A phenylalanine on the face of a helix is the landmark of this site on the target, a bacterial YCII-related domain-containing protein. A glycine lies one turn before it and a lysine one turn after, and a nearby strand contributes an arginine.

Target sequence: MPELEQFLYVLRPARVEMITEGPTDREQEVVGRHFQHLKHLAADGIVLMAGRTSDSGADTMGHVVFEAESATAARRLMESDPAIIDGVMTATFYPYRVAVTGGAFAGKEHG

Starting binder, a nanobody (VHH): QVQLQESGGGLVQAGGSLRLSCTTSGLTKLLMSLSWFRQAPGEEREFVGAIMGGVDDTDYADSVKGRFTISRDNAKNTFYLQMNSLKTEDTAVYYCAAAKWFYSSTERDYDYWGQGTQVTVSS

Predicted complex (target, then binder):
Amino acid sequence: MPELEQFLYVLRPARVEMITEGPTDREQEVVGRHFQHLKHLAADGIVLMAGRTSDSGADTMGHVVFEAESATAARRLMESDPAIIDGVMTATFYPYRVAVTGGAFAGKEHG
Amino acid sequence: QVQLQESGGGLVQAGGSLRLSCTTSGLTKLLMSLSWFRQAPGEEREFVGAIMGGVDDTDYADSVKGRFTISRDNAKNTFYLQMNSLKTEDTAVYYCAAAKWFYSSTERDYDYWGQGTQVTVSS
């Protein structure tokens, strides 16, 4: 079996007012599909964790840590995210390595 | 300011049904997720289920899957908890809670809470 590699993409709002003033109806729908997409990938074991910062400012960001067989496959997976496809968020892509995991984190069901 | 108000609680026989409502007001477009929690006397508050706005994505605690359904009516700014096949262990105060973004099963992730409505299931 080929060894899977780890990757990270960092999401930021394309329109800051989505965070500071609230989403439009279109933005709500896209963010909802983004959430469903991540839940499905996590259930399939592809997404290792996803989260976002809890702040309400312009520096707010989301994070998706996931596995893929290559950087090329990983970029295509990132580009399939509904938030990126529909331009509600932008992303920065990184090769990654999970260095430490906490037992309490691993023992909880994702919410 | 955001306000949540539950209603529809009461006494019901085991096997029966009840629908709870959670009416939202204030800056409600900032609220993308709504969850129901419940607390029996002497117990900790527990997650019942949640709905994500925009696409109506839902999730439920194992103890209520298949019996409870969450839905919403955006025109009325109201979310519902339809409770079917009720059991005595469903007796609790039911709370709605809202979050700006994504739902979770952790009560600390919710910024806004209703006052609760009592549901009592008799045998």

All structures and binding effects here are computed, not measured. Numbering runs sequentially along each chain rather than by an antibody scheme.

In the starting model, the binder's CDR2 lies along that helix through Met52, Val55 and Asp57. In CDR3, Phe102 and Tyr103 meet the landmark, target Phe35, while Trp101 reaches target Arg52, and CDR1 adds Met32. Each design is made from the running best and compared with it, beginning with this sequence.

Tyr103Phe removes the hydroxyl from a CDR3 tyrosine that rests on target Phe35 and hydrogen-bonds to target Lys39. The sequence containing it is predicted to bind much more loosely. No reliable bound arrangement emerges, so there are no new contacts to read, but since the ring is retained, the missing hydrogen bond is the likely cause.

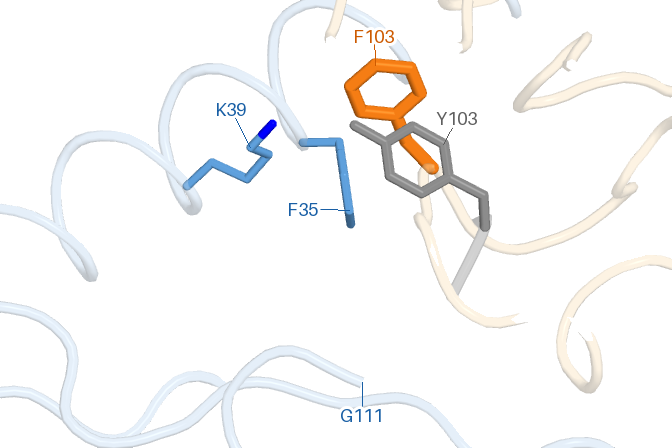
Tyr103Phe beside target Phe35, Lys39 and Gly111, with the old side chain gray, the new one orange and target residues blue. Dashes in these pictures mark polar contacts in a single prediction; only those that persist from model to model count as bonds in the text.

Asp57Asn neutralizes a CDR2 aspartate that forms a salt bridge with target Lys39 and both touches and hydrogen-bonds to target Gln36. In terms of predicted binding, the variant is severely impaired. Its placement on the target is uncertain. Asparagine has nearly the same shape and can still hydrogen-bond, which suggests that the negative charge matters.

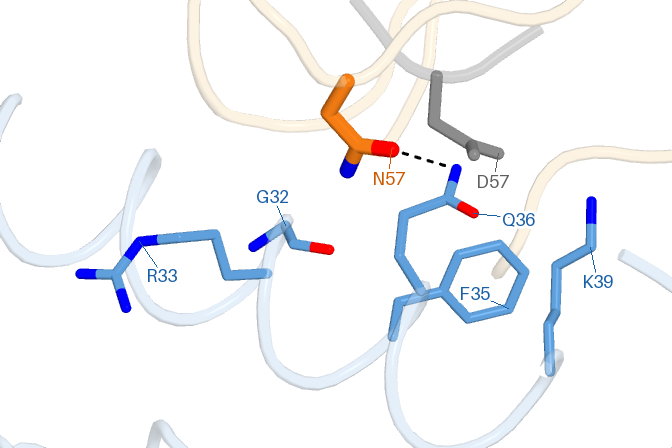
Asp57Asn with target Gly32, Arg33, Phe35, Gln36 and Lys39.

Tyr103Ser trades the CDR3 ring that contacts target Phe35 and Lys39 for a short side chain with a hydroxyl. The expected effect is that binding gets weaker. The complex cannot be modelled with confidence, but serine is presumably too short to cover the phenylalanine or put its hydroxyl where tyrosine does.

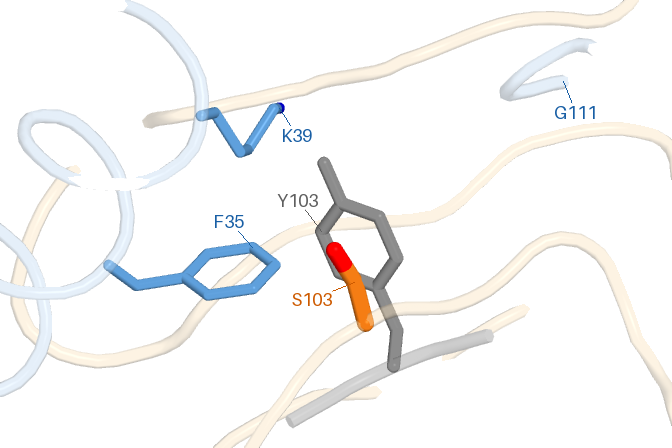
Tyr103Ser with target Phe35, Lys39 and Gly111.

Tyr103Trp puts a larger aromatic in place of the same tyrosine, against target Phe35 and Lys39. Compared with the running best, it is computed to be worse, and it yields no dependable pose. My inference is that only tyrosine supplies both a ring and a polar tip suited to the lysine, though that does not explain why phenylalanine fares worst.

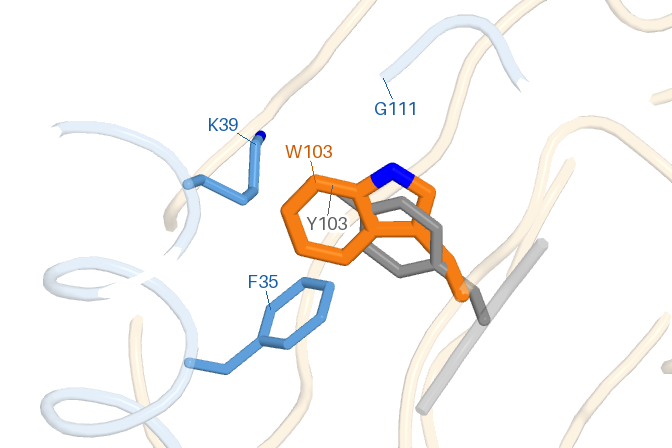
Tyr103Trp with target Phe35, Lys39 and Gly111.

Val55Glu brings a charge to CDR2, where valine nestles among target Glu29, Gly32, Arg33 and Gln36. The mutation is predicted to lower affinity sharply. The model cannot place this binder reliably. Glycine leaves a shallow hollow on a helix, and glutamate may be too long and polar for it, as well as being repelled by target Glu29.

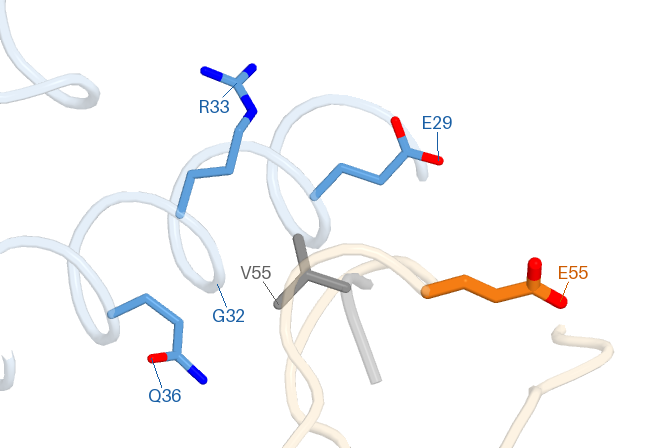
Val55Glu with target Glu29, Gly32, Arg33 and Gln36.

Gly54Tyr adds a large ring at a CDR2 glycine that only grazes target Gln28 and Glu29. In the prediction, it underperforms the running best. The tyrosine hydrogen-bonds to target Asp25 and Gln28 and leans on the latter, but binder Met32 loses target Pro23. The new contacts may come at the price of shifting the binder or straining the loop.

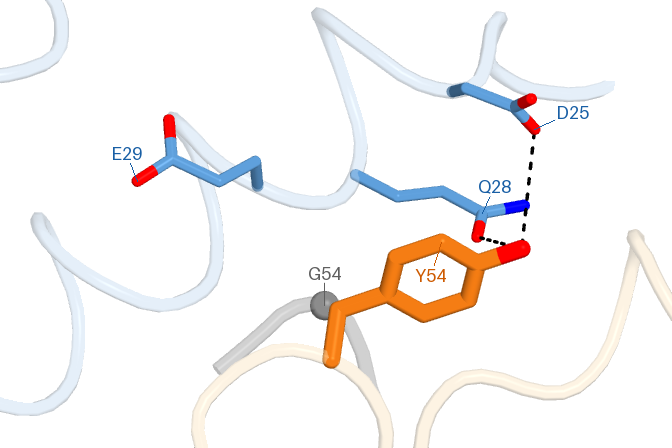
Gly54Tyr with target Asp25, Gln28 and Glu29.

Val55Leu lengthens the CDR2 side chain that sits over target Gly32 and its neighbours, while keeping it hydrophobic. This sequence is expected to bind far more loosely. No convincing complex is found. With no charge involved this time, the result points to size or shape as a constraint.

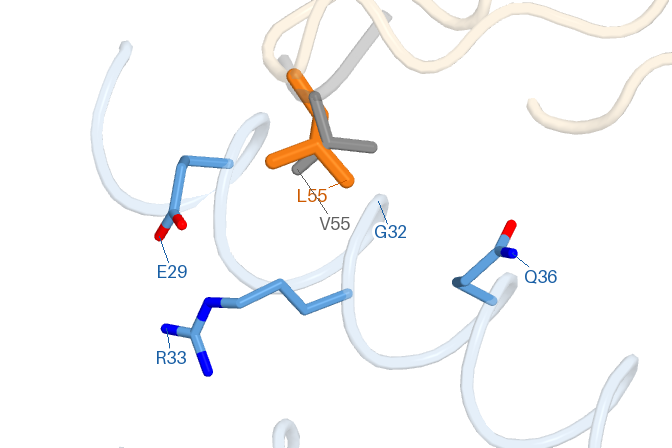
Val55Leu with target Glu29, Gly32, Arg33 and Gln36.

Val55Met offers a flexible, unbranched chain to the valine's patch of target Glu29, Gly32, Arg33 and Gln36. Modelled binding is badly impaired, and the pose is again unresolved. Glutamate, leucine and methionine are all longer than valine and lack its branch next to the backbone, so a compact fit is probably what counts.

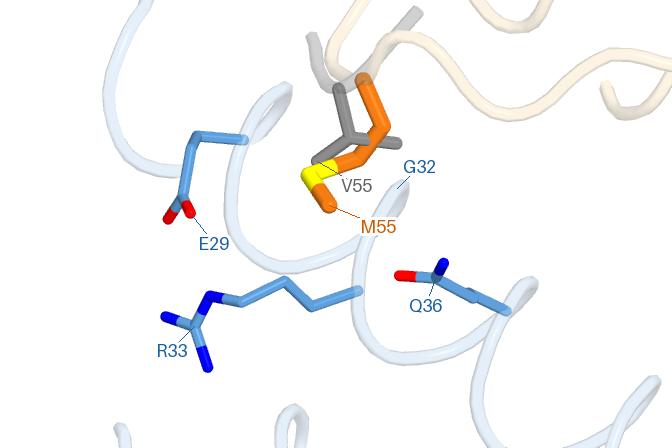
Val55Met with target Glu29, Gly32, Arg33 and Gln36.

Trp101Asp puts a small acid in CDR3, replacing a tryptophan that lies against target Met18, Ile19 and Arg52. The predicted effect is that binding gets stronger, and this design becomes the running best. Asp101 forms a salt bridge with target Arg52. Meanwhile, target Gln28 gains a backbone hydrogen bond with binder Leu31 and loses its contact with binder Met32. Pairing the arginine's charge seems to be worth more than the tryptophan's broad packing, although the CDR1 adjustment may contribute.

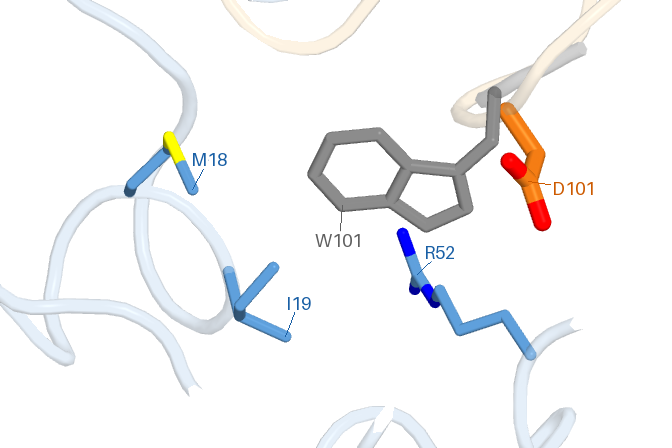
Trp101Asp with target Met18, Ile19 and Arg52.

Asp57Ser shortens and neutralizes the CDR2 residue that engages target Gln36 and Lys39. Against the running best, which now carries Trp101Asp, the computed result is worse. Serine still touches the glutamine but makes neither the hydrogen bond nor the salt bridge. Binder Asp59 pairs with the lysine instead, apparently without making up the loss. As with asparagine, the result argues for an acid at position 57.

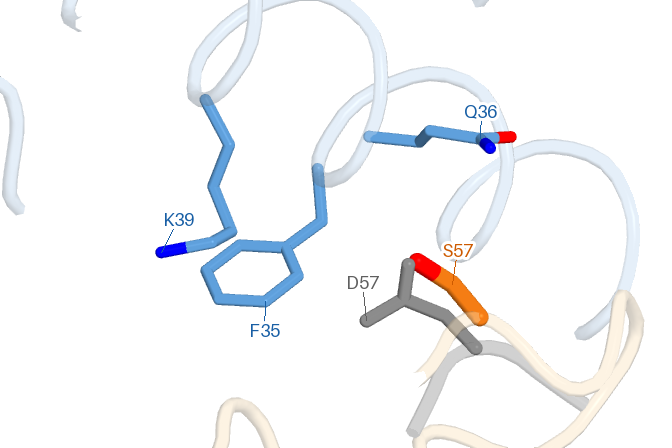
Asp57Ser with target Phe35, Gln36 and Lys39.

Met32Val shortens a CDR1 side chain that rests against target Pro23 and Val31. The variant is predicted to have much lower affinity. The new valine only brushes target Gln28, while binder Leu31 takes over the methionine's two partners and gives up its backbone hydrogen bond to that glutamine. Methionine's reach probably lets the loop hold the hydrophobic patch and the hydrogen bond at once.

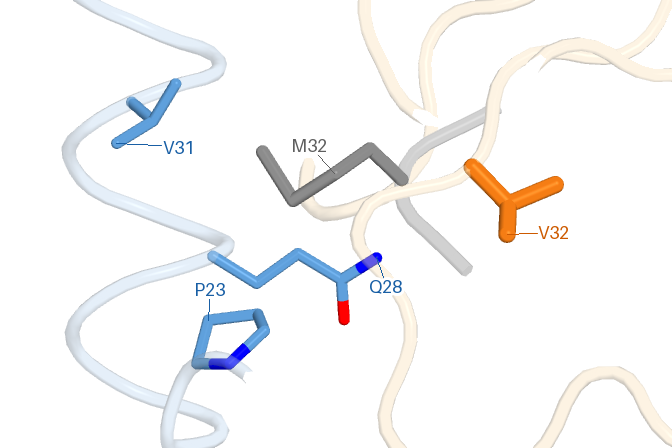
Met32Val with target Pro23, Gln28 and Val31.

Thr58Trp places a bulky ring at a CDR2 position in marginal contact with target Lys39. It is modelled as falling far short of the running best. With no trustworthy pose, contacts cannot explain this, though the added bulk might disturb the neighbouring binder Asp57.

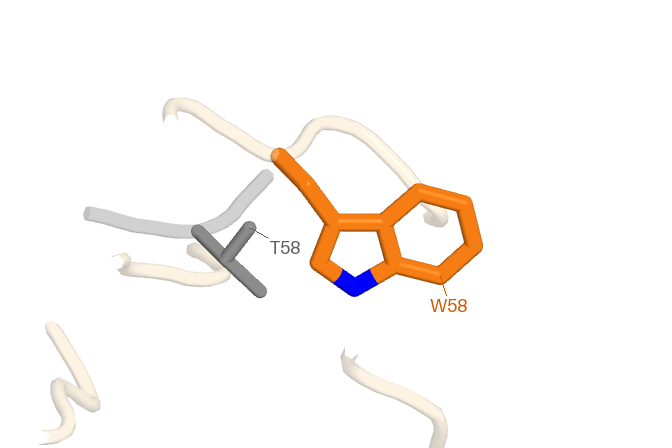
Thr58Trp, with no target residue close enough to be drawn.

Gly54Val adds a small branched side chain to the CDR2 glycine that skims target Gln28 and Glu29. The resulting sequence is predicted to bind more loosely. Valine packs against both residues, binder Met32 regains target Gln28, and the backbone hydrogen bond to that glutamine passes from binder Leu31 to Lys29. Both tyrosine and valine add contacts here yet lose ground, so the loop may depend on glycine's small size or backbone freedom.

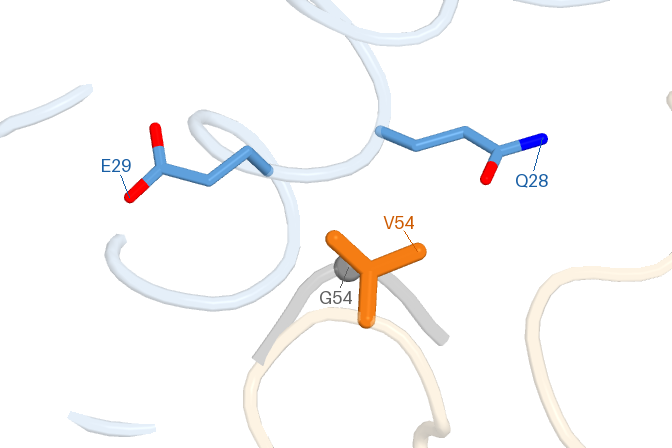
Gly54Val with target Gln28 and Glu29.

Thr28Val swaps a hydroxyl for a methyl at a CDR1 position with no lasting target contact. Predicted binding is improved, and the mutation joins Trp101Asp in the running best. The valine makes no steady contact either, so the interface does not explain the gain. An effect on the loop's shape is possible, but that is a guess.

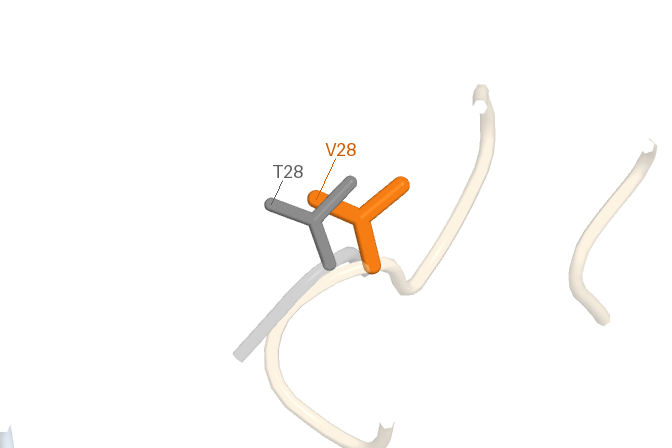
Thr28Val, with no target residue near enough to be shown.

Phe102Leu replaces a CDR3 ring that, in the running best, lies against target His34 and Phe35. The predicted effect is weaker binding. Leucine keeps the contact with the phenylalanine but loses the histidine, and binder Met52 comes away from target Gly32. A broad, flat ring seems better able to span adjacent helix residues.

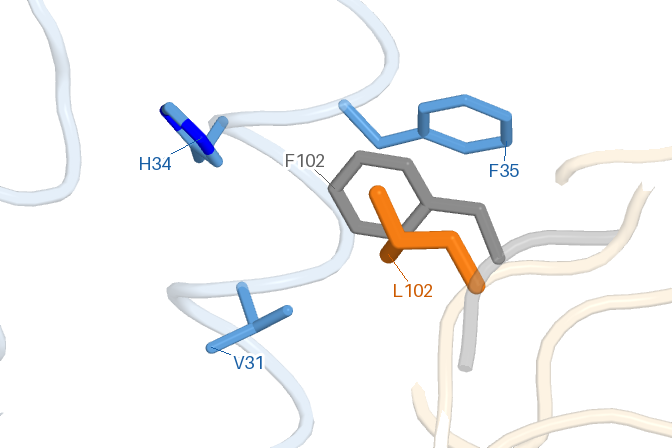
Phe102Leu with target Val31, His34 and Phe35.

Gly53Leu gives a hydrophobic side chain to a CDR2 glycine that scarcely reaches target Gln28 and Gly32. Set against the running best, it is computed to be better, and it is carried forward. Leu53 settles against target Gln28, and binder Met52 picks up target Val31, a contact it also has in the starting model. The leucine plausibly fills spare room beside the glutamine's carbon chain and helps seat CDR2 on the helix.

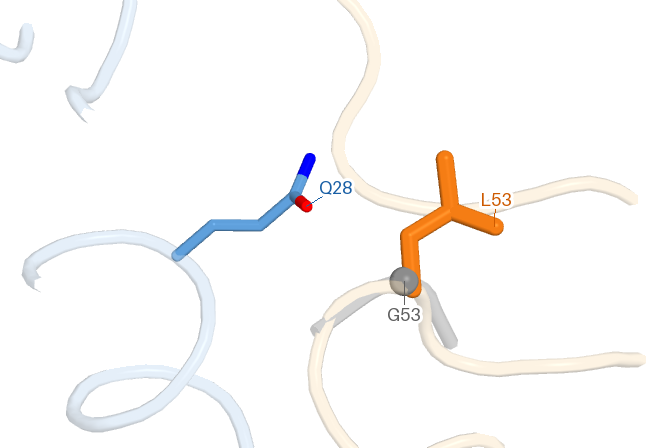
Gly53Leu with target Gln28.

Ser104Arg introduces a long, positive side chain at a CDR3 position that has no consistent contact with the target. The mutation is predicted to lower affinity. Arginine finds no stable partner, and binder Phe102 loses a contact with target Leu38 that it makes in the running best. The extra bulk or charge may be nudging CDR3 out of position.

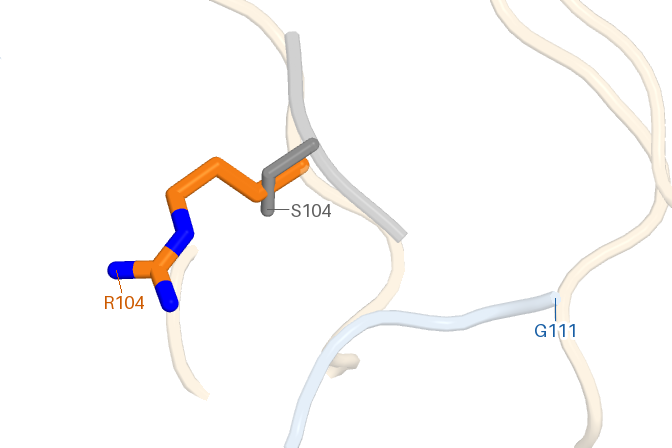
Ser104Arg with target Gly111.

Asp101Ile exchanges the CDR3 aspartate paired with target Arg52 for a hydrophobic residue. It is predicted to underperform the running best by a wide margin. Ile101 and binder Phe102 both lie against the arginine, but the salt bridge is gone and Phe102 loses target Leu38. Tryptophan and isoleucine each offer the arginine packing and each trail aspartate, which supports charge pairing as the reason.

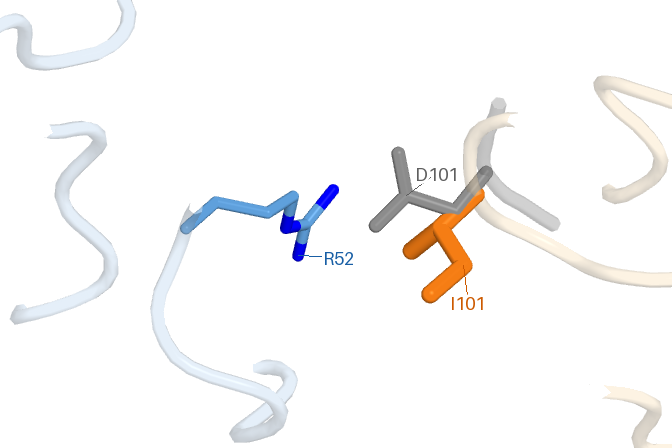
Asp101Ile with target Arg52.

The best design overall is Thr28Val/Gly53Leu/Trp101Asp. It is predicted to bind far better than the starting nanobody, and its interface is modelled with moderate confidence.

Final sequence: QVQLQESGGGLVQAGGSLRLSCTTSGLVKLLMSLSWFRQAPGEEREFVGAIMLGVDDTDYADSVKGRFTISRDNAKNTFYLQMNSLKTEDTAVYYCAAAKDFYSSTERDYDYWGQGTQVTVSS

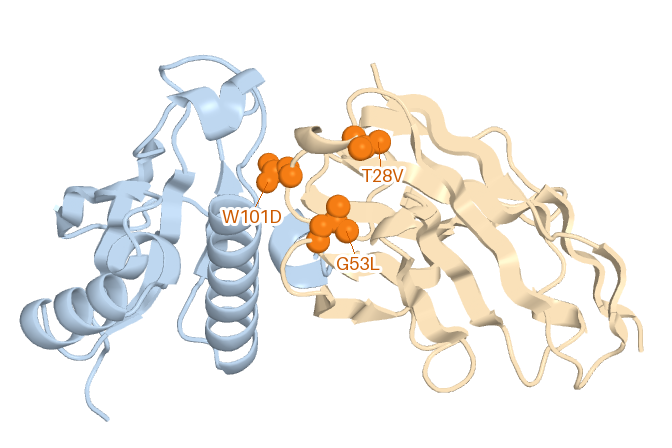
The whole final complex, with the target pale blue, the binder pale orange and the Thr28Val/Gly53Leu/Trp101Asp side chains as orange spheres.

For this target, the predictions favor a close fit along the helix, with acids to meet the positive charges beside it. On the binder, that means Asp57 for target Lys39 and Gln36, and Asp101 for target Arg52. Around target Phe35 they favor two aromatics: Phe102, which also spans target His34 and Leu38, and Tyr103, whose hydroxyl reaches target Lys39.

The binder's hydrophobic positions each appear to need a particular size: compact Val55 over target Gly32, long Met32 for target Pro23 and Val31, and Leu53 against target Gln28. Binder Met52 also covers the helix and Leu31 supplies a backbone hydrogen bond, though neither is varied here. Valine is preferred to threonine at binder position 28, for reasons the contacts do not show.

The changes to avoid in the binder, going by the predictions, are removing either acid, lengthening Val55, shortening Met32, and replacing Phe102 or Tyr103. They also favor keeping Gly54, even where a side chain would add contacts, and steering clear of tryptophan at 58 and arginine at 104.